# Reshaping a minibinder for a RusA family nuclease

The target was a RusA family crossover junction endodeoxyribonuclease from Faecalibaculum rodentium. Its binding site was a stretch of β-strands bordered by loops and helices.

Target sequence: MKKTKSANGLIEFTIPGKPPRATGQMRKAVRTARGVRFYDPPHVAAARKTLLEGVKVHAPEAPLEGPVKLSCTWAFEAQRKKDCGTWKVTRPDTDNMQKLLKDVMTLAGFWKDDAQVAMETCRKVWTDEPGIAISVELLN

Starting 65-residue minibinder: MELTPRERSRRAFRRWLVRVLRSMVRRARADGLSSPADLERVGSRFYELFEADPPRLAAEVLARD

Structure prediction before any mutation:
């Protein structure tokens, strides 16, 4: 009787507004007397803050347990109207986008460890309705 | 009457998807692509980009009224 797929086991939300374009991998290396040091660009820090603020209000009361499917569409504002509704094939790279997003979702309390994300998709598209569509589903 | 925060987020999520779909349809029509086959191709592209089923989404929009 309790074997129904619950809508409560699915979390769907958007982060409205222009998605950040920063990449988390564009650190600069500087040689020092003690070796190589890395600096985070300020726009990466701003992107992290924007994403964290956007996701934390949607975090479940307790971290999800078990395997998770994470599905994301990052919809960037197109500069040319003919590009709306097409794939975006420019930076940022999807792996960098997802690494940053999963880091902030871990901090927000969606799961204890992002290793729980057993399945993920990431779509990068042009739109005239910018935002990030995020779906989190337990795979049990 | 009262929606939970999760239900409110899901509604906003679907409304956003509806706005995107409507924008894609409007653009196709502006390009002279308005036949049933053209609009079916728009729906297929929408599914590819958002993993959302246009017929189900349309039904939810209609139920709003």
């Amino acid at each position: 009787m309790k074997k129904t797929k619950s809508a409560n086991g699915l979390i769907e939300f958007t982060i409205p507004g222009k998605p950040p374009r920063a990449t988390g991998q564009m650190r600069k290396a500087v040689r020092t007397a003690r070796g190589v040091r890395f600096y985070d660009p300020p726009h990466v820090a701003a992107a992290r803050k924007t994403l964290l603020e956007g996701v934390k209000v949607h975090a479940p009361e307790a971290p999800l347990e078990g395997p998770v499917k994470l599905s994301c569409t990052w919809a960037f504002e197109a500069q040319r109207k003919k590009d709306c509704g097409t794939w975006k094939v420019t930076r940022p790279d999807t792996d960098n986008m997802q690494k940053l997003l999963k880091d902030v979702m871990t901090l927000a309390g969606f799961w204890k460890d992002d290793a729980q994300v057993a399945m993920e998709t990431c779509r990068k598209v042009w739109t005239d309705e910018p935002g990030i569509a995020i779906s989190v589903e337990l795979l049990n | 009457m009262e929606l939970t925060p999760r239900e409110r987020s899901r509604r906003a999520f679907r409304r956003w998807l509806v706005r995107v779909l409507r924008s894609m349809v409007r653009r196709a029509r502006a390009d002279g692509l308005s036949s049933p086959a053209d609009l079916e191709r728009v729906g297929s592209r929408f599914y590819e980009l958002f993993e959302a089923d246009p017929p189900r989404l349309a039904a939810e929009v209609l139920a709003r009224d």

The binder's first helix ran from target Ile11 and His58, across target Glu12 to Thr14, toward an acidic loop bearing target Asp128 and Glu129. Its second helix lay against target Thr73, Trp87, Arg123 and Val125. Below, residues not labelled as the target's belong to the binder.

Every structure and every effect on binding came from computational prediction, with nothing measured. Each design was built on and compared with the baseline, the best design up to that point, and its swaps were discarded unless it became the new baseline.

## Design 1

Ser9→Arg with Glu51→Lys was predicted to impair binding. Ser9 had hydrogen-bonded to target His58, and Glu51 had formed a salt bridge with target Arg123. The variant could not be placed reliably, but a lysine facing that arginine would plausibly turn attraction into repulsion.

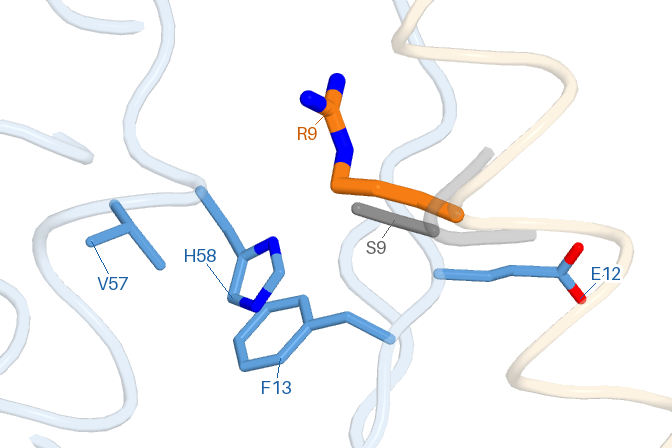
Ser9→Arg, with the old side chain gray, the new one orange, and target Glu12, Phe13, Val57 and His58 blue. Only one of the repeated predictions is pictured each time, with dashes for its possible hydrogen bonds; the text follows the consensus of the predictions, so the two can differ.

## Design 2

With Arg19→Ser and Leu49→Arg, computed binding went down, and no trustworthy pose emerged. Arg19 had paired with target Glu129, while Leu49 had nestled against target Gly85, Trp87 and Val125. Losing a salt bridge or pushing charge into that nonpolar patch could each have been costly.

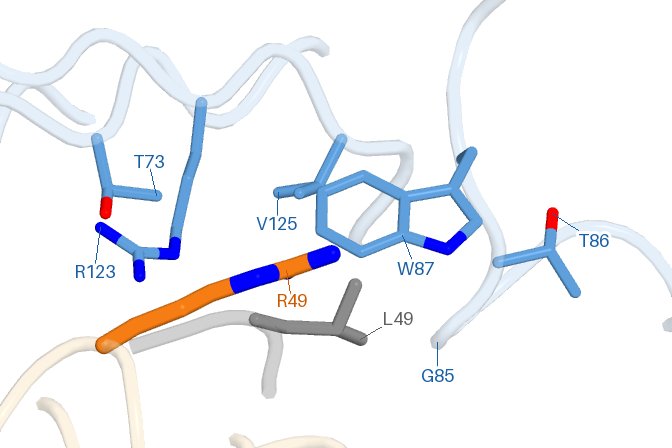
Leu49→Arg, overlaid on the earlier pose, near target Thr73, Trp87 and Val125.

## Design 3

Ser9→Leu and Phe13→Val brought a large predicted loss, leaving the binder's placement uncertain. Leucine could not supply serine's hydrogen bond to target His58, and valine was probably too short to replace a ring that had covered target Glu12, Phe13, Thr14 and Ala133.

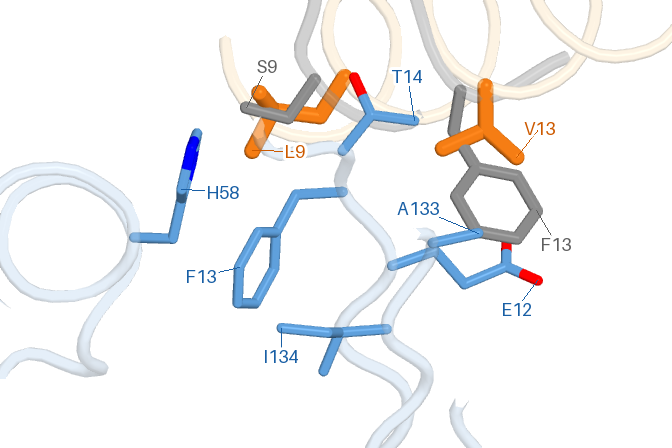
Phe13→Val and Ser9→Leu beside target Glu12, Phe13, Thr14 and His58.

## Design 4

Phe13→Lys plus Glu48→Asp left computed binding about level. In a shifted pose, Lys13 kept the ring's neighbours and added a salt bridge to target Glu12. Asp48 gave up packing against target Trp87, but bonded with target Thr121 and paired with target Arg123. Losses elsewhere, including Arg14's bridge to target Glu12, may have offset these additions.

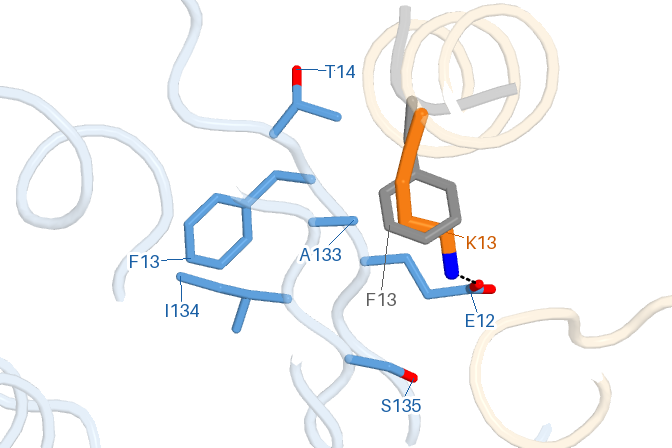
Phe13→Lys among target Glu12, Phe13, Thr14 and Ala133.

## Design 5

Phe13→Asn and Arg64→Ser were expected to enhance affinity, and both entered the baseline. Asn13 stayed against target Glu12 and Phe13 and hydrogen-bonded to target Thr14, suggesting that an amide suited this partly polar strand. The binder shifted, bringing Leu17 onto target Thr73 and Ala133. Position 64, in the third helix, had no lasting contact before or after, though its contribution was not isolated.

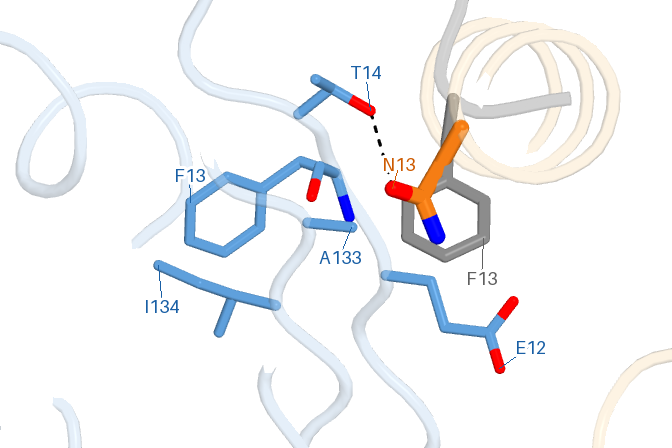
Phe13→Asn beside target Glu12, Phe13 and Thr14.

## Design 6

The design with Met24→Arg and Arg45→Lys was inferior by the score. Met24 had rested on target Gly85, Trp87 and Val125; in the altered pose, arginine reached target Cys84 and Asp128 instead. Lys45 only grazed target Trp87, where Arg45 had packed. The new salt bridge to target Asp128 apparently did not repay the lost packing.

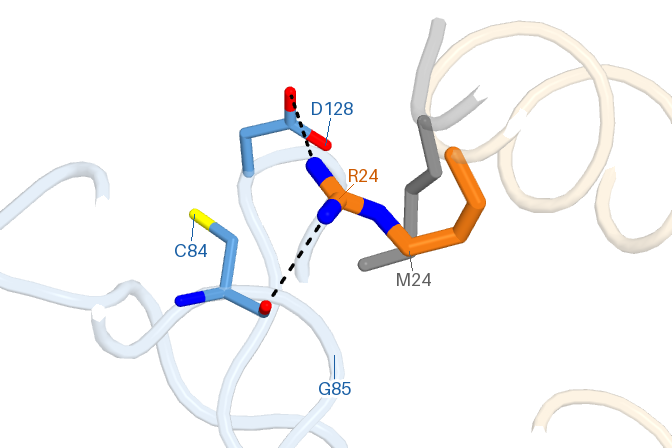
Met24→Arg near target Cys84, Gly85 and Asp128, with the old binder overlaid on the new pose.

## Design 7

Arg6→Glu together with Met24→Arg was predicted to impair binding severely, and the complex had no dependable arrangement. Arg6 had lain against target Ile11 and bonded to the backbone of target His58. Reversing its charge may have loosened that end of the helix while Met24's packing was also disturbed.

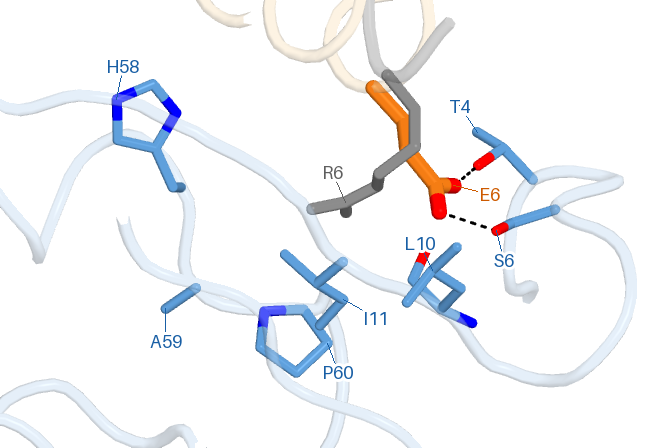
Arg6→Glu near target Ile11, His58 and Pro60.

## Design 8

Computed binding fell sharply with Arg45→Trp and Phe46→Glu. These second-helix residues had leaned on target Trp87 and Arg123, respectively. Without a credible pose the cause was unclear, although added bulk at 45 or charge replacing the ring at 46 could have disrupted the helix's seating.

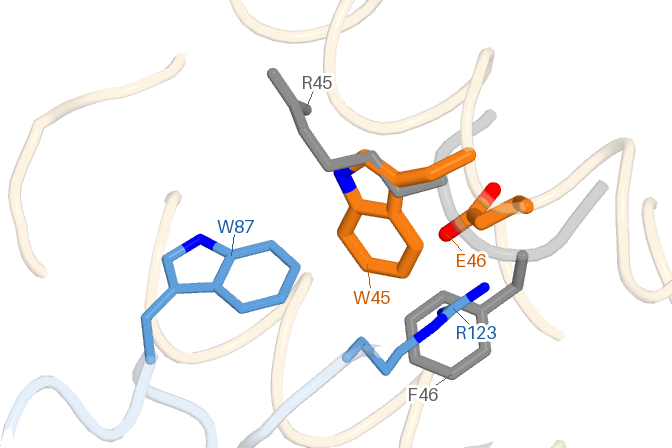
Arg45→Trp and Phe46→Glu beside target Trp87 and Arg123.

## Design 9

Leu17→Ile and Glu51→Thr gave a predicted loss. Ile17 still reached target Ala133 but no longer target Thr73, while loop position 51 had no persistent partner either way. Isoleucine branches closer to the backbone than leucine, which may have spoiled the fit.

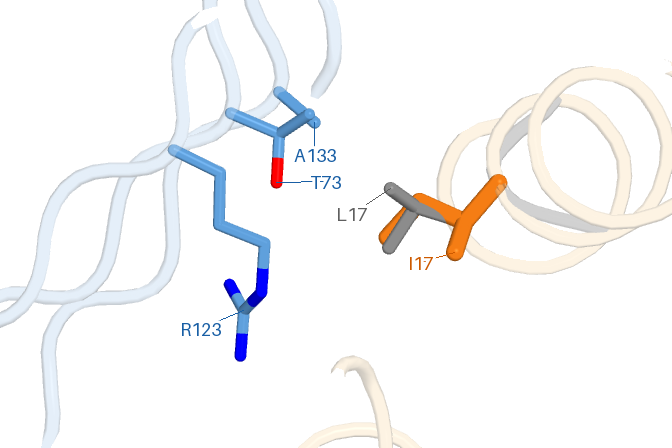
Leu17→Ile facing target Thr73, Arg123 and Ala133.

## Design 10

Ser23→Tyr with Met24→Leu was expected to reduce affinity greatly. Ser23 had bonded to the backbone of target Gly85, next to Met24's nonpolar contacts. A bulky ring and a branched side chain may have crowded this spot, but the modelled placement was too uncertain to tell.

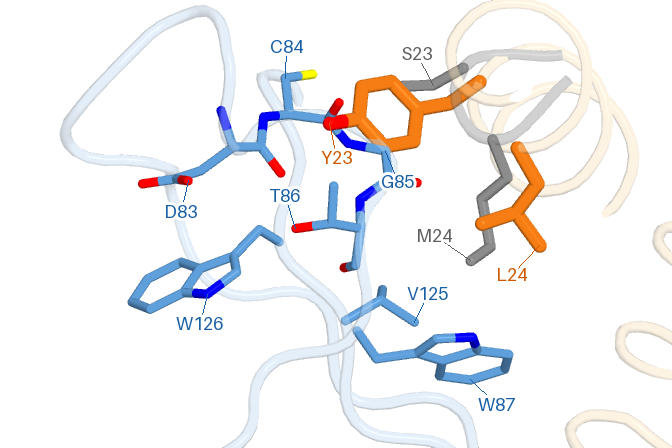
Met24→Leu and Ser23→Tyr, overlaid on the earlier pose, near target Gly85, Trp87 and Val125.

## Design 11

Trp16→Tyr and Ser44→Arg were predicted to improve binding and were carried into the baseline. Tyr16 kept tryptophan's hydrogen bond to the backbone of target Glu129, left target Thr73, Ala75 and Ala133, and picked up target Pro130. The smaller ring perhaps allowed the accompanying shift, in which Ser9 regained its bond to target His58. Position 44 made no stable contact in either form, though an indirect effect remained possible.

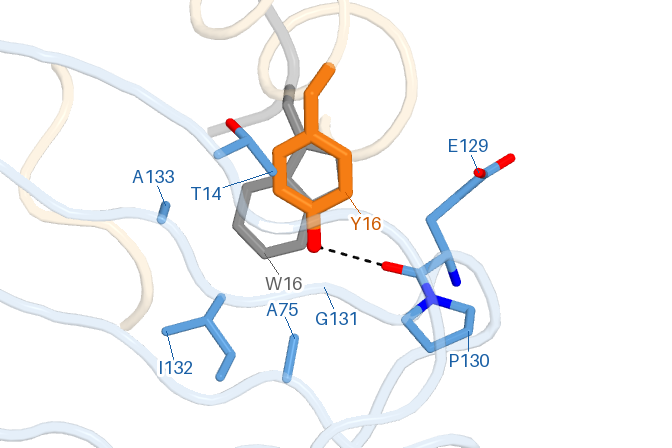
Trp16→Tyr among target Thr14, Glu129, Pro130 and Gly131.

## Design 12

With Pro55→Ser and Arg56→Pro, computed binding went up, making this the baseline. Neither third-helix position held on to the target before or after, so direct contacts did not explain the gain. Moving the proline may have adjusted the preceding loop, where Glu51 acquired a hydrogen bond to target Thr121.

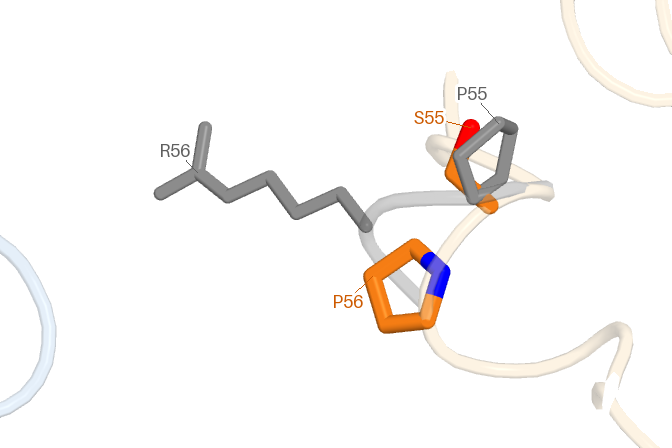
Pro55→Ser and Arg56→Pro, with no target residue near enough to draw.

## Design 13

Ser9→Ala plus Arg19→Lys proved inferior by the score. Lacking a hydroxyl, Ala9 lost the hydrogen bond to target His58 and merely brushed it. Lys19 still touched target Glu129, but without arginine's salt bridge. Either missing polar link could have accounted for the decline.

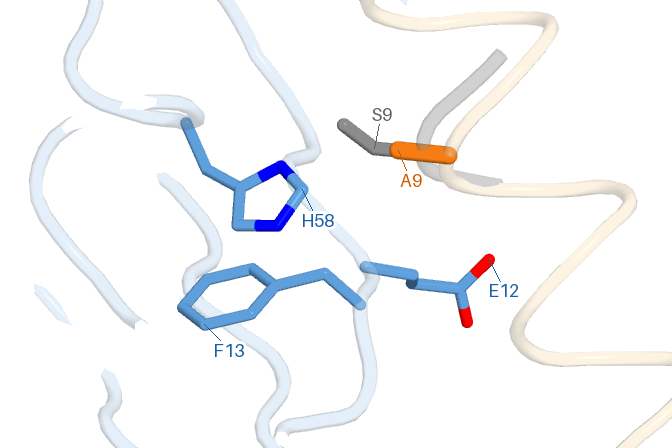
Ser9→Ala beside target Glu12, Phe13 and His58.

## Design 14

Arg27→Tyr and Leu49→Trp made little difference to predicted affinity, so the baseline stood. Tyr27 remained against target Lys81 and Cys84 and replaced the salt bridge to target Asp128 with a hydrogen bond. Trp49 preserved leucine's contacts and added target Thr86. Both rings seemed able to fill the old roles.

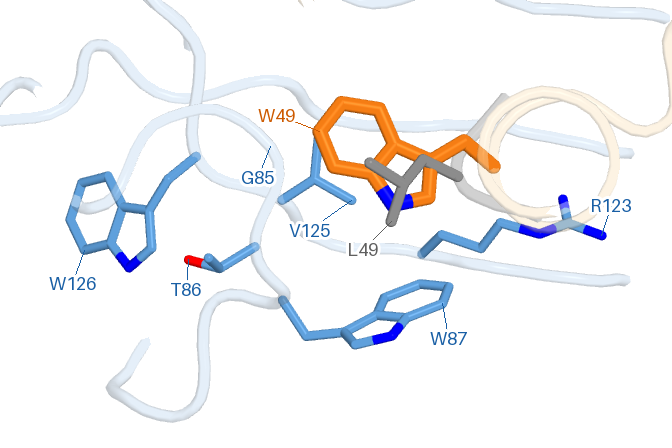
Leu49→Trp against target Gly85, Thr86, Trp87 and Val125.

## Design 15

Arg6→Ser with Glu48→Ala produced a steep predicted loss. Ser6 no longer reached target Ile11. Ala48 lost glutamate's contact with target Trp87, and its backbone bond to target Arg123 disappeared as the binder moved. Shortening both side chains probably removed support from both contacting helices.

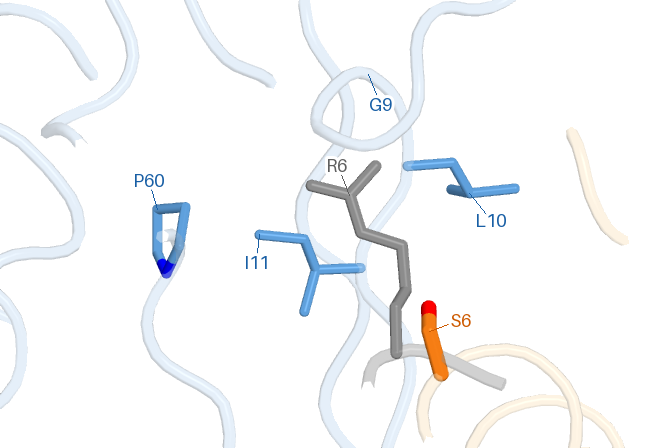
Arg6→Ser near target Gly9, Leu10, Ile11 and Pro60.

## Design 16

Arg10→Asn and Arg45→Ser were expected to reduce affinity. Position 10 still bonded to the backbone of target Glu12, while position 45 traded its bond to target Gly85 for contacts with target Trp87 and Arg123. The cost may have lain in the shifted pose, which parted Ser9 from target His58 and Tyr16 from target Pro130.

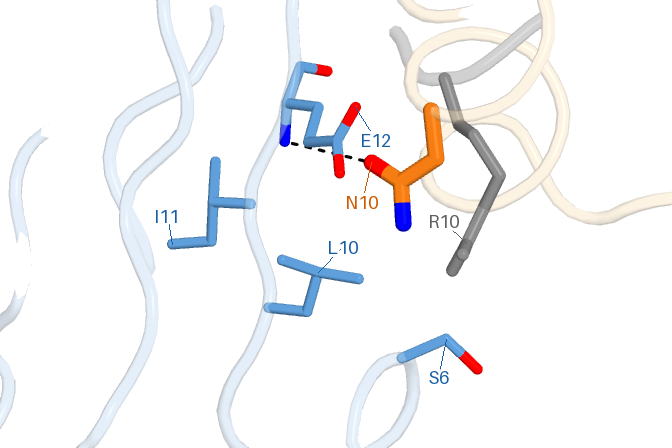
Arg10→Asn beside target Leu10, Ile11 and Glu12.

## Design 17

After Ser9→Ala and Phe50→Thr, computed binding dropped a long way, and no convincing pose remained. Ser9 had bonded to target His58, and Phe50 had covered target Thr73 and Ala75. Threonine was probably too small to fill the space above those short side chains.

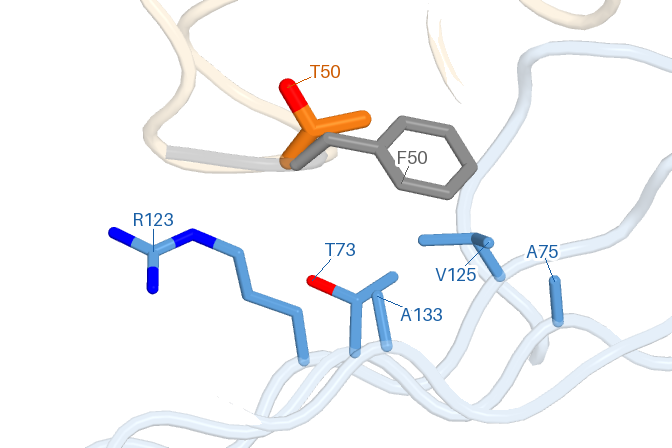
Phe50→Thr facing target Thr73, Ala75 and Val125.

## Design 18

Arg27→Lys and Glu48→Tyr were predicted to impair binding. Lys27 lay against target Lys82 and Cys84 but lost arginine's links to target Asp128 and the target Lys81 backbone, suggesting that charge alone was insufficient. Tyr48 kept the backbone bond to target Arg123 but not the packing against target Trp87.

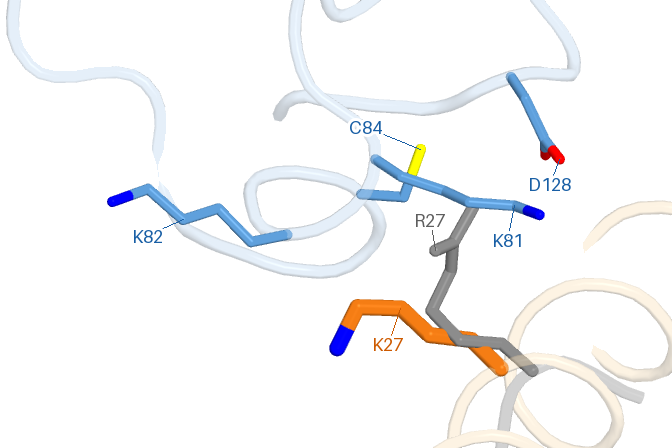
Arg27→Lys among target Lys81, Lys82, Cys84 and Asp128.

## Design 19

The pairing of Arg27→Gly and Phe50→Thr was far inferior by the score. Glycine surrendered the contacts with target Lys81, Cys84 and Asp128, and may also have destabilized the helix. Thr50 only skimmed target Thr73 and Arg123, losing the ring's packing on target Thr73 and Ala75.

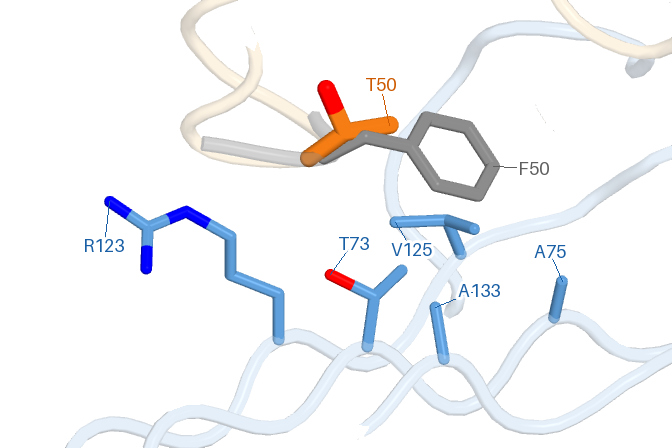
Phe50→Thr near target Thr73, Ala75 and Arg123.

## The resulting binder

Design 12 was the best overall, far superior to the start by the score, with a confidently predicted interface. It carried Phe13→Asn, Trp16→Tyr, Ser44→Arg, Pro55→Ser, Arg56→Pro and Arg64→Ser.

Final sequence: MELTPRERSRRANRRYLVRVLRSMVRRARADGLSSPADLERVGRRFYELFEADPSPLAAEVLASD

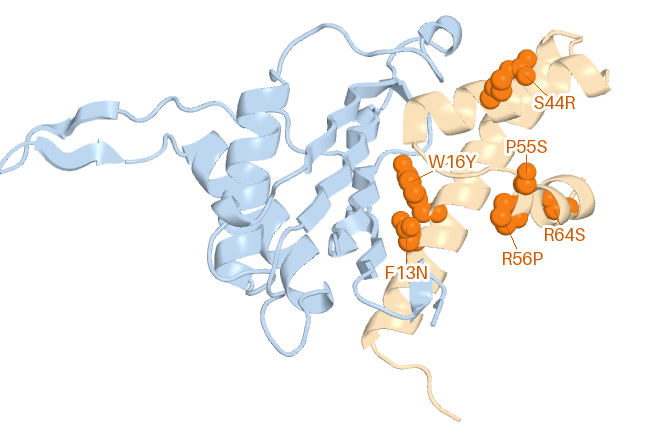
The final complex, with the target pale blue, the binder pale orange and side chains that differ from the start as orange spheres.

## What the predictions favored

Because swaps came in pairs, preferences at single positions were inferences. Along the first helix, the predictions favored a long Arg6 against target Ile11, a small hydroxyl at 9 for target His58, and a polar Asn13 for target Thr14. Toward the acidic loop, they favored a hydrogen-bonding ring, Tyr16, and Arg19 at target Glu129, with a residue at 27 able to bond to target Asp128, as arginine and tyrosine did.

In the second helix, they favored Arg45 near target Gly85, an acid at 48 near target Arg123, a large nonpolar residue at 49 against target Trp87 and Val125, and Phe50 over target Thr73 and Ala75. Just beyond, Glu51 paired with target Lys69 and Arg123.

The changes to avoid were those that accompanied predicted losses: shortening Arg6, Arg19 or Phe50, replacing Ser9 or Met24, putting lysine or glycine at 27, and placing positive charge at 49 or 51.